# Nanobody design against a Bacillaceae 4'-phosphopantetheinyl transferase domain-containing protein

Target: MISVGIDLVDIERFKLALSRSGELFVSRILTTYEVEKYDSHQWAILFSAKECVIKIIKQLPKGFCLKDIQVDILPNNELLVTLRDPLYRQIDLPTNSVRGTYKKFKDCIVTHLIL

Starting nanobody (numbered sequentially along the chain): QVQLQESGGGLVQAGGSLRLSCTASGRTSDLLGMGWFRQAPGKEREFVATVYWKSGLTDYADSVKGRFTISRDNAKNTVYLQMNSLKPEDTAVYYCAALDPRSPLPPEEYDYWGQGTQVTVSS

Here is the predicted structure of the unmutated complex.
Amino acid sequence: MISVGIDLVDIERFKLALSRSGELFVSRILTTYEVEKYDSHQWAILFSAKECVIKIIKQLPKGFCLKDIQVDILPNNELLVTLRDPLYRQIDLPTNSVRGTYKKFKDCIVTHLIL
Amino acid sequence: QVQLQESGGGLVQAGGSLRLSCTASGRTSDLLGMGWFRQAPGKEREFVATVYWKSGLTDYADSVKGRFTISRDNAKNTVYLQMNSLKPEDTAVYYCAALDPRSPLPPEEYDYWGQGTQVTVSS
């Protein structure tokens, strides 16, 4: 069975959200690794990929945090998404990693993950 | 291309303190960060702490929060792990590890590893 998560992020709305409460927003969504490795203009991609995971899982386990999902941006607009424990142990997926892609348009980013 | 050398391990009584050091040499200008893992006999290696070079942000395992502090000296390419309020369950070989920013990373896989230093906490 193939599961697909698709997400769209409006770039200007994402930037506005960051300007209002970026430190709190980022601290709840991004891992420290992601903050260190990626610039703020890439954070929309990371967020979109995490939203794709939520759509694939459908029912979030108790205590779920978006920081339980770690995203790596690879060459050619590819993504590697890793599900961290304890999230991975609480869901029924065949693997702790998911691959996907994103595409950047003028005003938005569209991301999809396929399991 | 990166070599890591740990020091500062030893024997200490419960409640005591130790400070570990790890110095990186080789192609160190590209490192994303450095940290510590530990492995007790018969157990899986586990994450302890990491500090990142650019941001100075740190991560800690829940089991050591409030007792251990990681710090860095970028000029010396060295990280320190100050371990306070040590418990017998902290007994392990402590490994220094370093992250390469050019590699995709699973959360607990680091690119370079030291040989380890023994920490023993007696009750």

All structures and effects of sequence changes described here were computed, not measured.

## Around the target's helix

The first trial, Y52I+S55K, was expected to reduce affinity relative to the starting design, the initial reference. In CDR2, Tyr52 had rested against Thr32, Tyr33 and Glu36 on a target helix, while Ser55 hydrogen-bonded to Glu36 through both backbone and side chain. The variant removed a ring and a small hydrogen-bonding group together, and could not be placed reliably on the target.

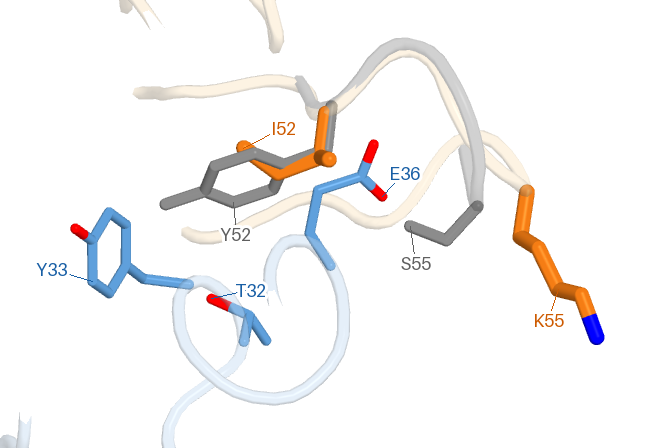
Y52I+S55K overlaid on the earlier pose near target Thr32, Tyr33 and Glu36, with old side chains gray, new ones orange and target residues blue. Throughout, dashed lines are the polar contacts of just the one model drawn; the description keeps to bonds found in a majority of the models.

Y52I alone was also predicted to be damaging. Again no convincing binding mode emerged, so this replacement was enough to unsettle the model. Isoleucine is hydrophobic, but probably too short to cover the three helix residues that the tyrosine ring had spanned.

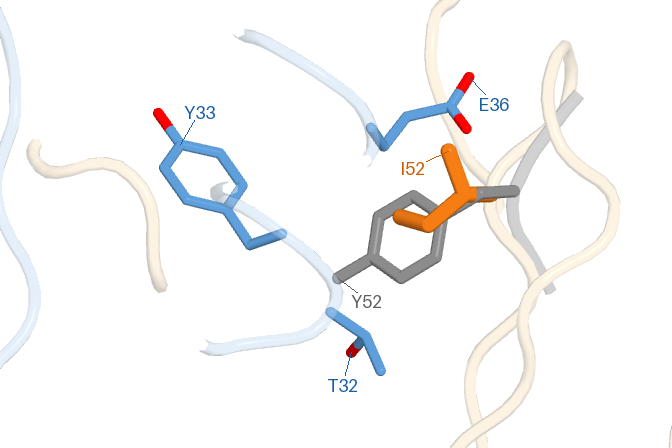
Y52I overlaid on the earlier pose beside target Thr32, Tyr33 and Glu36.

In CDR3, S103P was expected to lower affinity. Ser103 had only grazed target Lys37, so lost contacts hardly explained why the variant's placement became uncertain. A proline directly before Pro104 may have restricted the loop's shape.

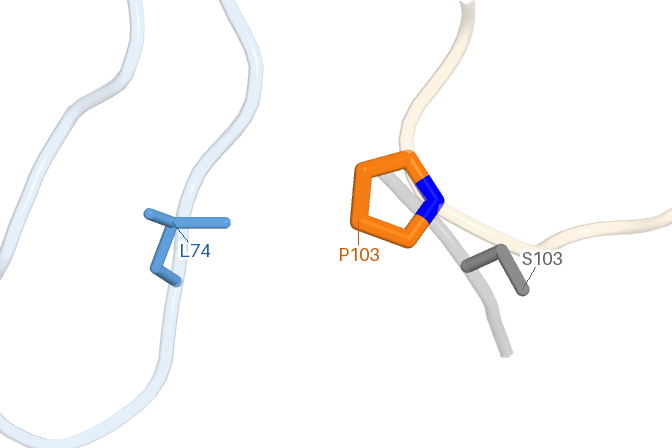
S103P shown with target Leu74.

The pair L32R+S55I was predicted to be damaging and left no dependable pose. Leu32 in CDR1 had packed against target Tyr33, Glu36 and Lys37. Arginine would bring positive charge near that lysine, and isoleucine lacks the hydroxyl that Ser55 had offered Glu36. Either could have been responsible.

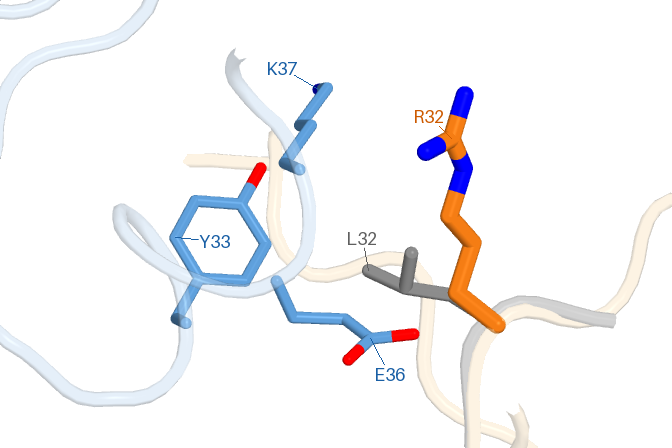
L32R overlaid on the earlier pose near target Tyr33, Glu36 and Lys37.

Reduced affinity was expected for L57T. Leu57 in CDR2 had covered target Thr32 and Val35, and with threonine the binder found no well-defined position. The shorter, more polar side chain presumably could not reproduce that nonpolar contact.

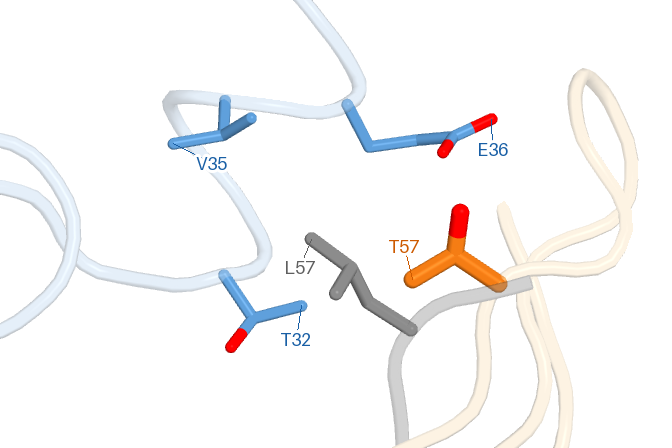
L57T shown with target Thr32, Val35 and Glu36.

## CDR3 and the edges of the site

Y52I+P107F was predicted to be damaging, with no trustworthy complex to inspect. Pro107 in CDR3 had lain against Gln70 on a target strand. Since Y52I had already been harmful by itself, the trial said little about phenylalanine there.

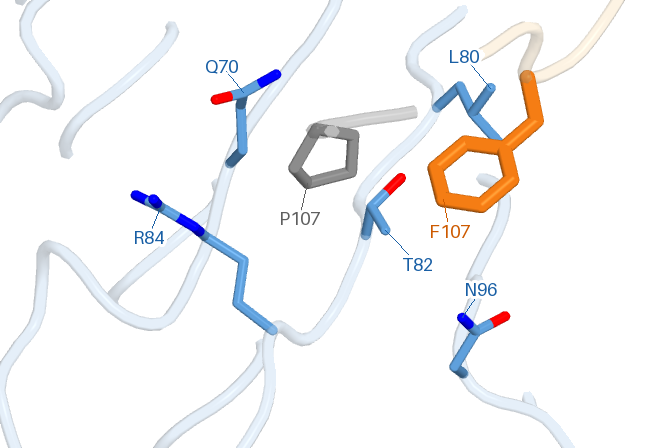
P107F overlaid on the earlier pose near target Gln70, Leu80, Thr82, Arg84 and Asn96.

P104I was predicted to be tolerated, and the reference was unchanged. Pro104 had packed against Asp72 and Leu74 on the target's strand, whereas isoleucine made no consistent contact. Binder Leu32 and Tyr52 picked up contacts with target Ser27, suggesting that the nanobody sat differently. The neutral result therefore need not mean that the proline was dispensable in the original arrangement.

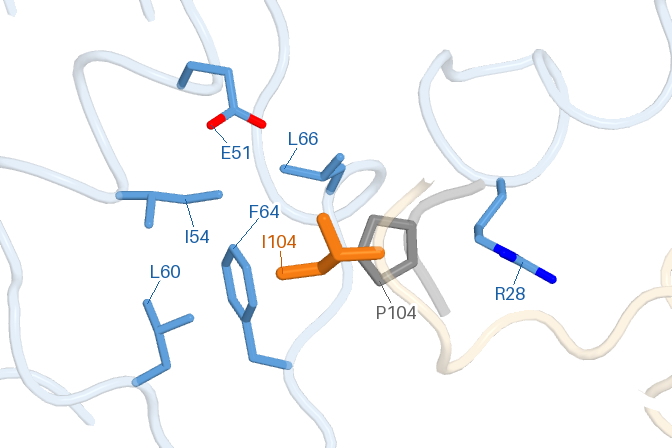
P104I, with the old binder overlaid on the new pose, near target Arg28, Glu51, Ile54, Leu60, Phe64 and Leu66.

Little change in affinity was expected from W53P+S55R, which was not retained. Binder position 53 only brushed target Glu36, as either tryptophan or proline. The pose shifted, and Arg55 kept the backbone hydrogen bond to Glu36 while trading serine's other bond for packing against target Val35 and a hydrogen bond to its backbone. The gains and losses may have roughly cancelled.

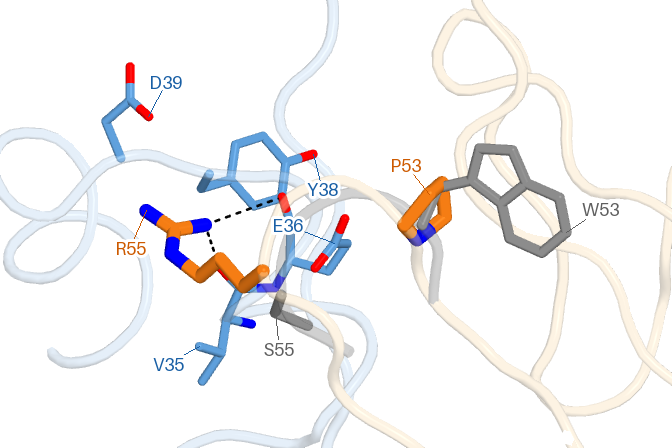
W53P+S55R shown with target Val35, Glu36, Tyr38 and Asp39.

S103K+L105Q was expected to enhance affinity and became the reference. Both CDR3 positions had been marginal, with Ser103 just reaching target Lys37 and Leu105 skimming Tyr33 and Asp72. In a shifted pose, Lys103 formed a backbone hydrogen bond with Lys37, while Gln105 packed on Tyr33 and formed backbone hydrogen bonds with Gln70 and Asp72. The loop now linked the target's helix and strand, a plausible source of the gain, although neither replacement was tested alone.

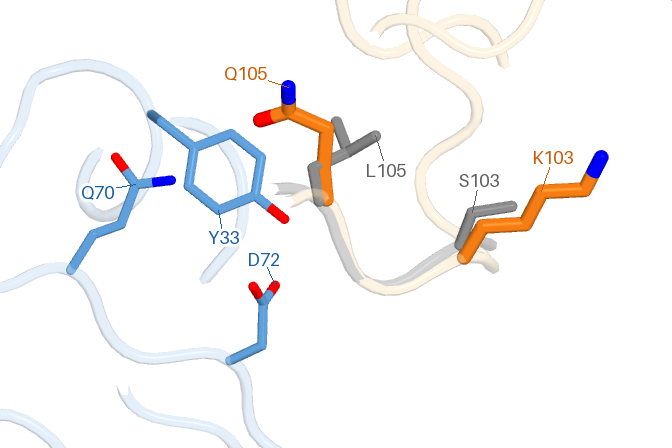
S103K+L105Q shown with target Tyr33, Gln70 and Asp72.

The next trial, P101K, was predicted to be advantageous and was carried forward. Pro101 had made a backbone hydrogen bond with target Lys37, which the new lysine scarcely contacted. Further along CDR3, however, Gln105 gained a backbone hydrogen bond with target Tyr33. The benefit may have been indirect, with removal of the proline letting the loop settle against the helix.

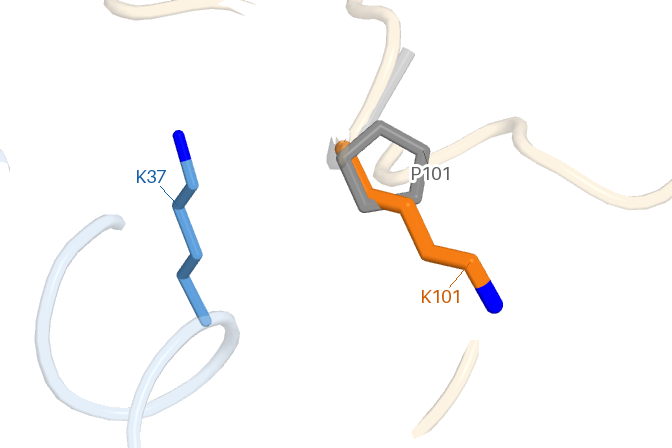
P101K shown with target Lys37.

A large loss of affinity was expected for L32E+P107L, which yielded no reliable pose. Glutamate put a negative charge where Leu32 had packed against target Tyr33, Lys37 and the acidic Glu36. Leucine displaced the compact Pro107, by now resting on target Thr82 and Arg84. Charge repulsion and an altered loop shape were both plausible causes.

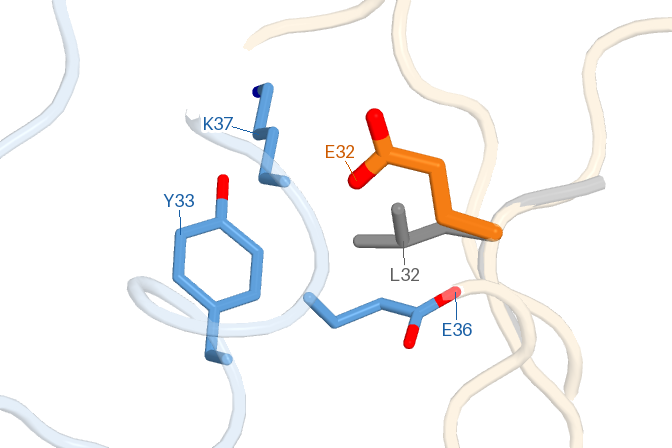
L32E overlaid on the earlier pose near target Tyr33, Glu36 and Lys37.

E109Q was predicted to be tolerated but was not kept. Neither glutamate nor glutamine at this CDR3 position made lasting contact with the target, which probably explains why removing the charge mattered so little.

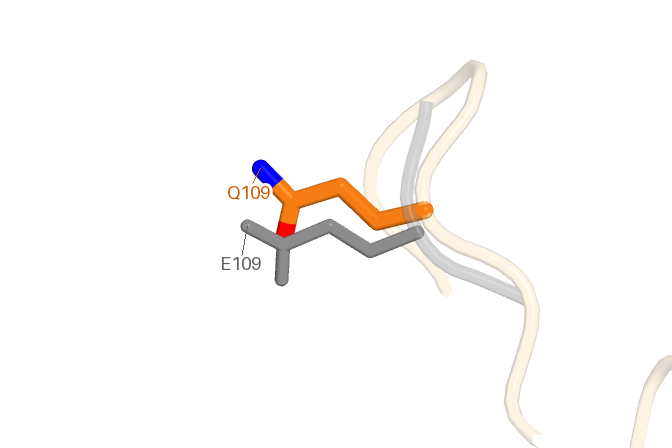
E109Q, with no target residue close enough to be drawn.

## The helix face and its neighboring loops

L57I was predicted to be severely damaging. Leu57 had packed on target Thr32 and Val35, but isoleucine held only Thr32. Binder Asp59 also lost its hydrogen bond to Thr32, and a new backbone hydrogen bond between binder Trp53 and target Glu36 evidently did not compensate. Like the threonine tried earlier, isoleucine branches next to the backbone, so this site seemed to need leucine's shape as well as its hydrophobicity.

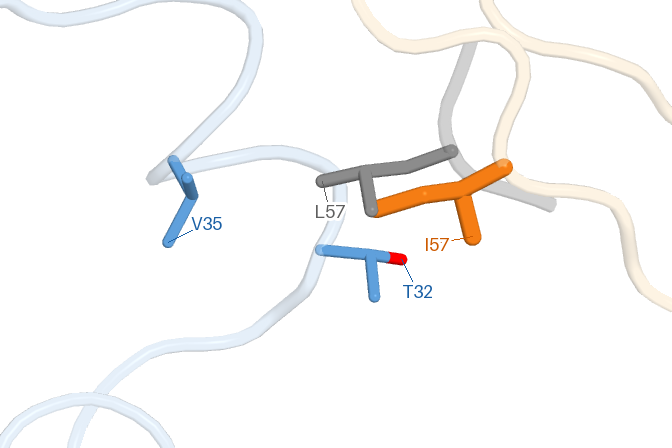
L57I shown with target Thr32 and Val35.

L32K+K101Q was expected to reduce affinity sharply, and the binder could no longer be positioned with confidence. Lys101 had made only glancing contact with target Lys37, while Leu32 had packed on Tyr33, Glu36 and Lys37. That made the lost leucine the likelier cause, though position 101 had already influenced the interface from a distance.

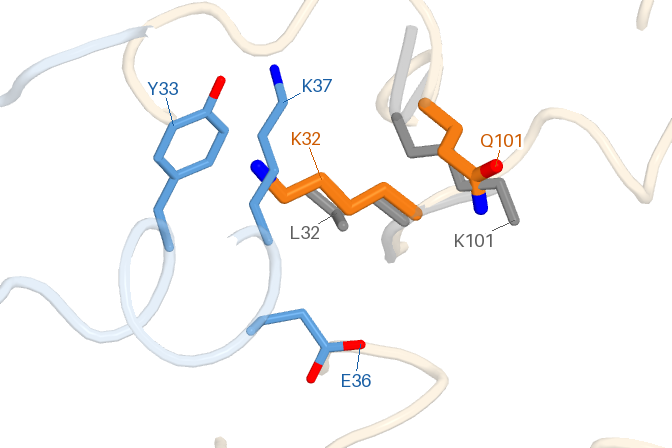
L32K+K101Q overlaid on the earlier pose near target Tyr33, Glu36 and Lys37.

Enhanced affinity was expected from S55T+P106I, which became the reference. Thr55 preserved both of serine's hydrogen bonds to target Glu36 and added packing against it, as one might expect from an extra methyl group. In CDR3, Pro106 had lightly touched target Thr82, and Ile106 had no stable contact. Binder Leu99 gained packing on target Tyr33, while Gln105 lost its backbone hydrogen bond with target Gln70. Threonine offered the more direct explanation, but a rearranged CDR3 could also have contributed.

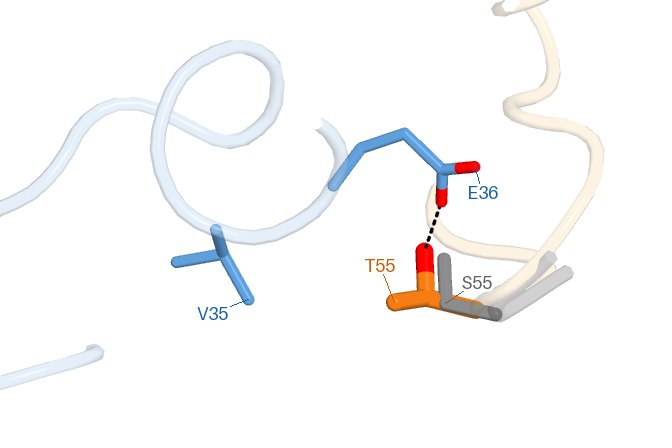
S55T shown with target Val35 and Glu36.

L32H+L57S was predicted to be highly damaging and gave no credible pose. It put polar side chains in place of both binder leucines on the helix, one against target Tyr33, Glu36 and Lys37 and the other against Thr32 and Val35. Losing two nonpolar contacts at once was the probable reason.

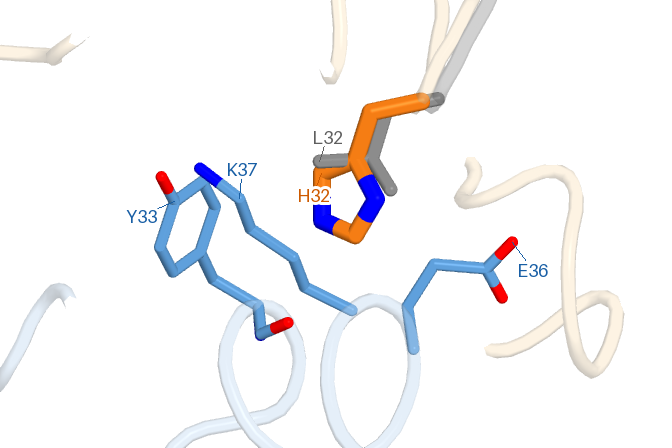
L32H overlaid on the earlier pose near target Tyr33, Glu36 and Lys37.

For Y52D+T55R, affinity was expected to fall steeply, and the complex was poorly defined. Aspartate removed the ring that had covered target Thr32, Tyr33 and Glu36, and brought negative charge near Glu36. Arginine gave up the hydroxyl and close packing that Thr55 had offered the same glutamate. Arg55 had been tolerated in another setting, so suspicion fell mainly on Asp52.

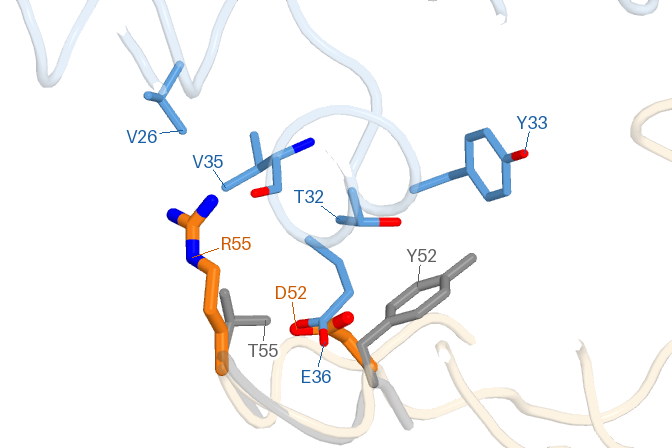
Y52D+T55R overlaid on the earlier pose near target Val26, Thr32, Tyr33, Val35 and Glu36.

## The interface as a whole

The best design carried S55T+P101K+S103K+L105Q+P106I. It was expected to have much higher affinity than the starting nanobody, although its modelled interface was only moderately confident.

Its sequence: QVQLQESGGGLVQAGGSLRLSCTASGRTSDLLGMGWFRQAPGKEREFVATVYWKTGLTDYADSVKGRFTISRDNAKNTVYLQMNSLKPEDTAVYYCAALDKRKPQIPEEYDYWGQGTQVTVSS

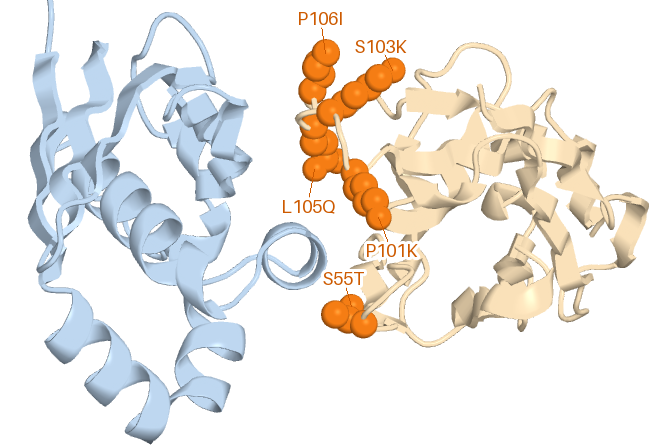
The final complex, with the target pale blue, the binder pale orange and the side chains that differ from the start as orange spheres.

The predictions favored a binder that covered the target helix from Thr32 to Lys37 with well-fitted side chains: an aromatic ring at binder position 52 and leucines at 32 and 57. The evidence was firmest for Tyr52 and Leu57, since Leu32 was only ever replaced in pairs. Around target Glu36, the favored arrangement was a small hydroxyl residue at 55, threonine in the best design, beside Lys54, which also bonded to Glu36 and formed a salt bridge with target Asp39. Binder Asp59 supplied a hydrogen bond to target Thr32. Neither Lys54 nor Asp59 was varied.

In CDR3, the predictions favored a loop able to make backbone hydrogen bonds to both helix and strand. Lys103 engaged target Lys37, and Gln105 engaged Tyr33 and Asp72 while retaining a side-chain hydrogen bond with Gln70. Lysine was preferred to proline at 101. Binder Leu99, Pro104 and Pro107 added packing against target Tyr33, Asp72 with Leu74, and Thr82, respectively.

The changes to avoid, by these predictions, were smaller or charged residues at binder position 52, threonine or isoleucine at 57, proline at 103 and, less certainly, polar or charged residues at 32.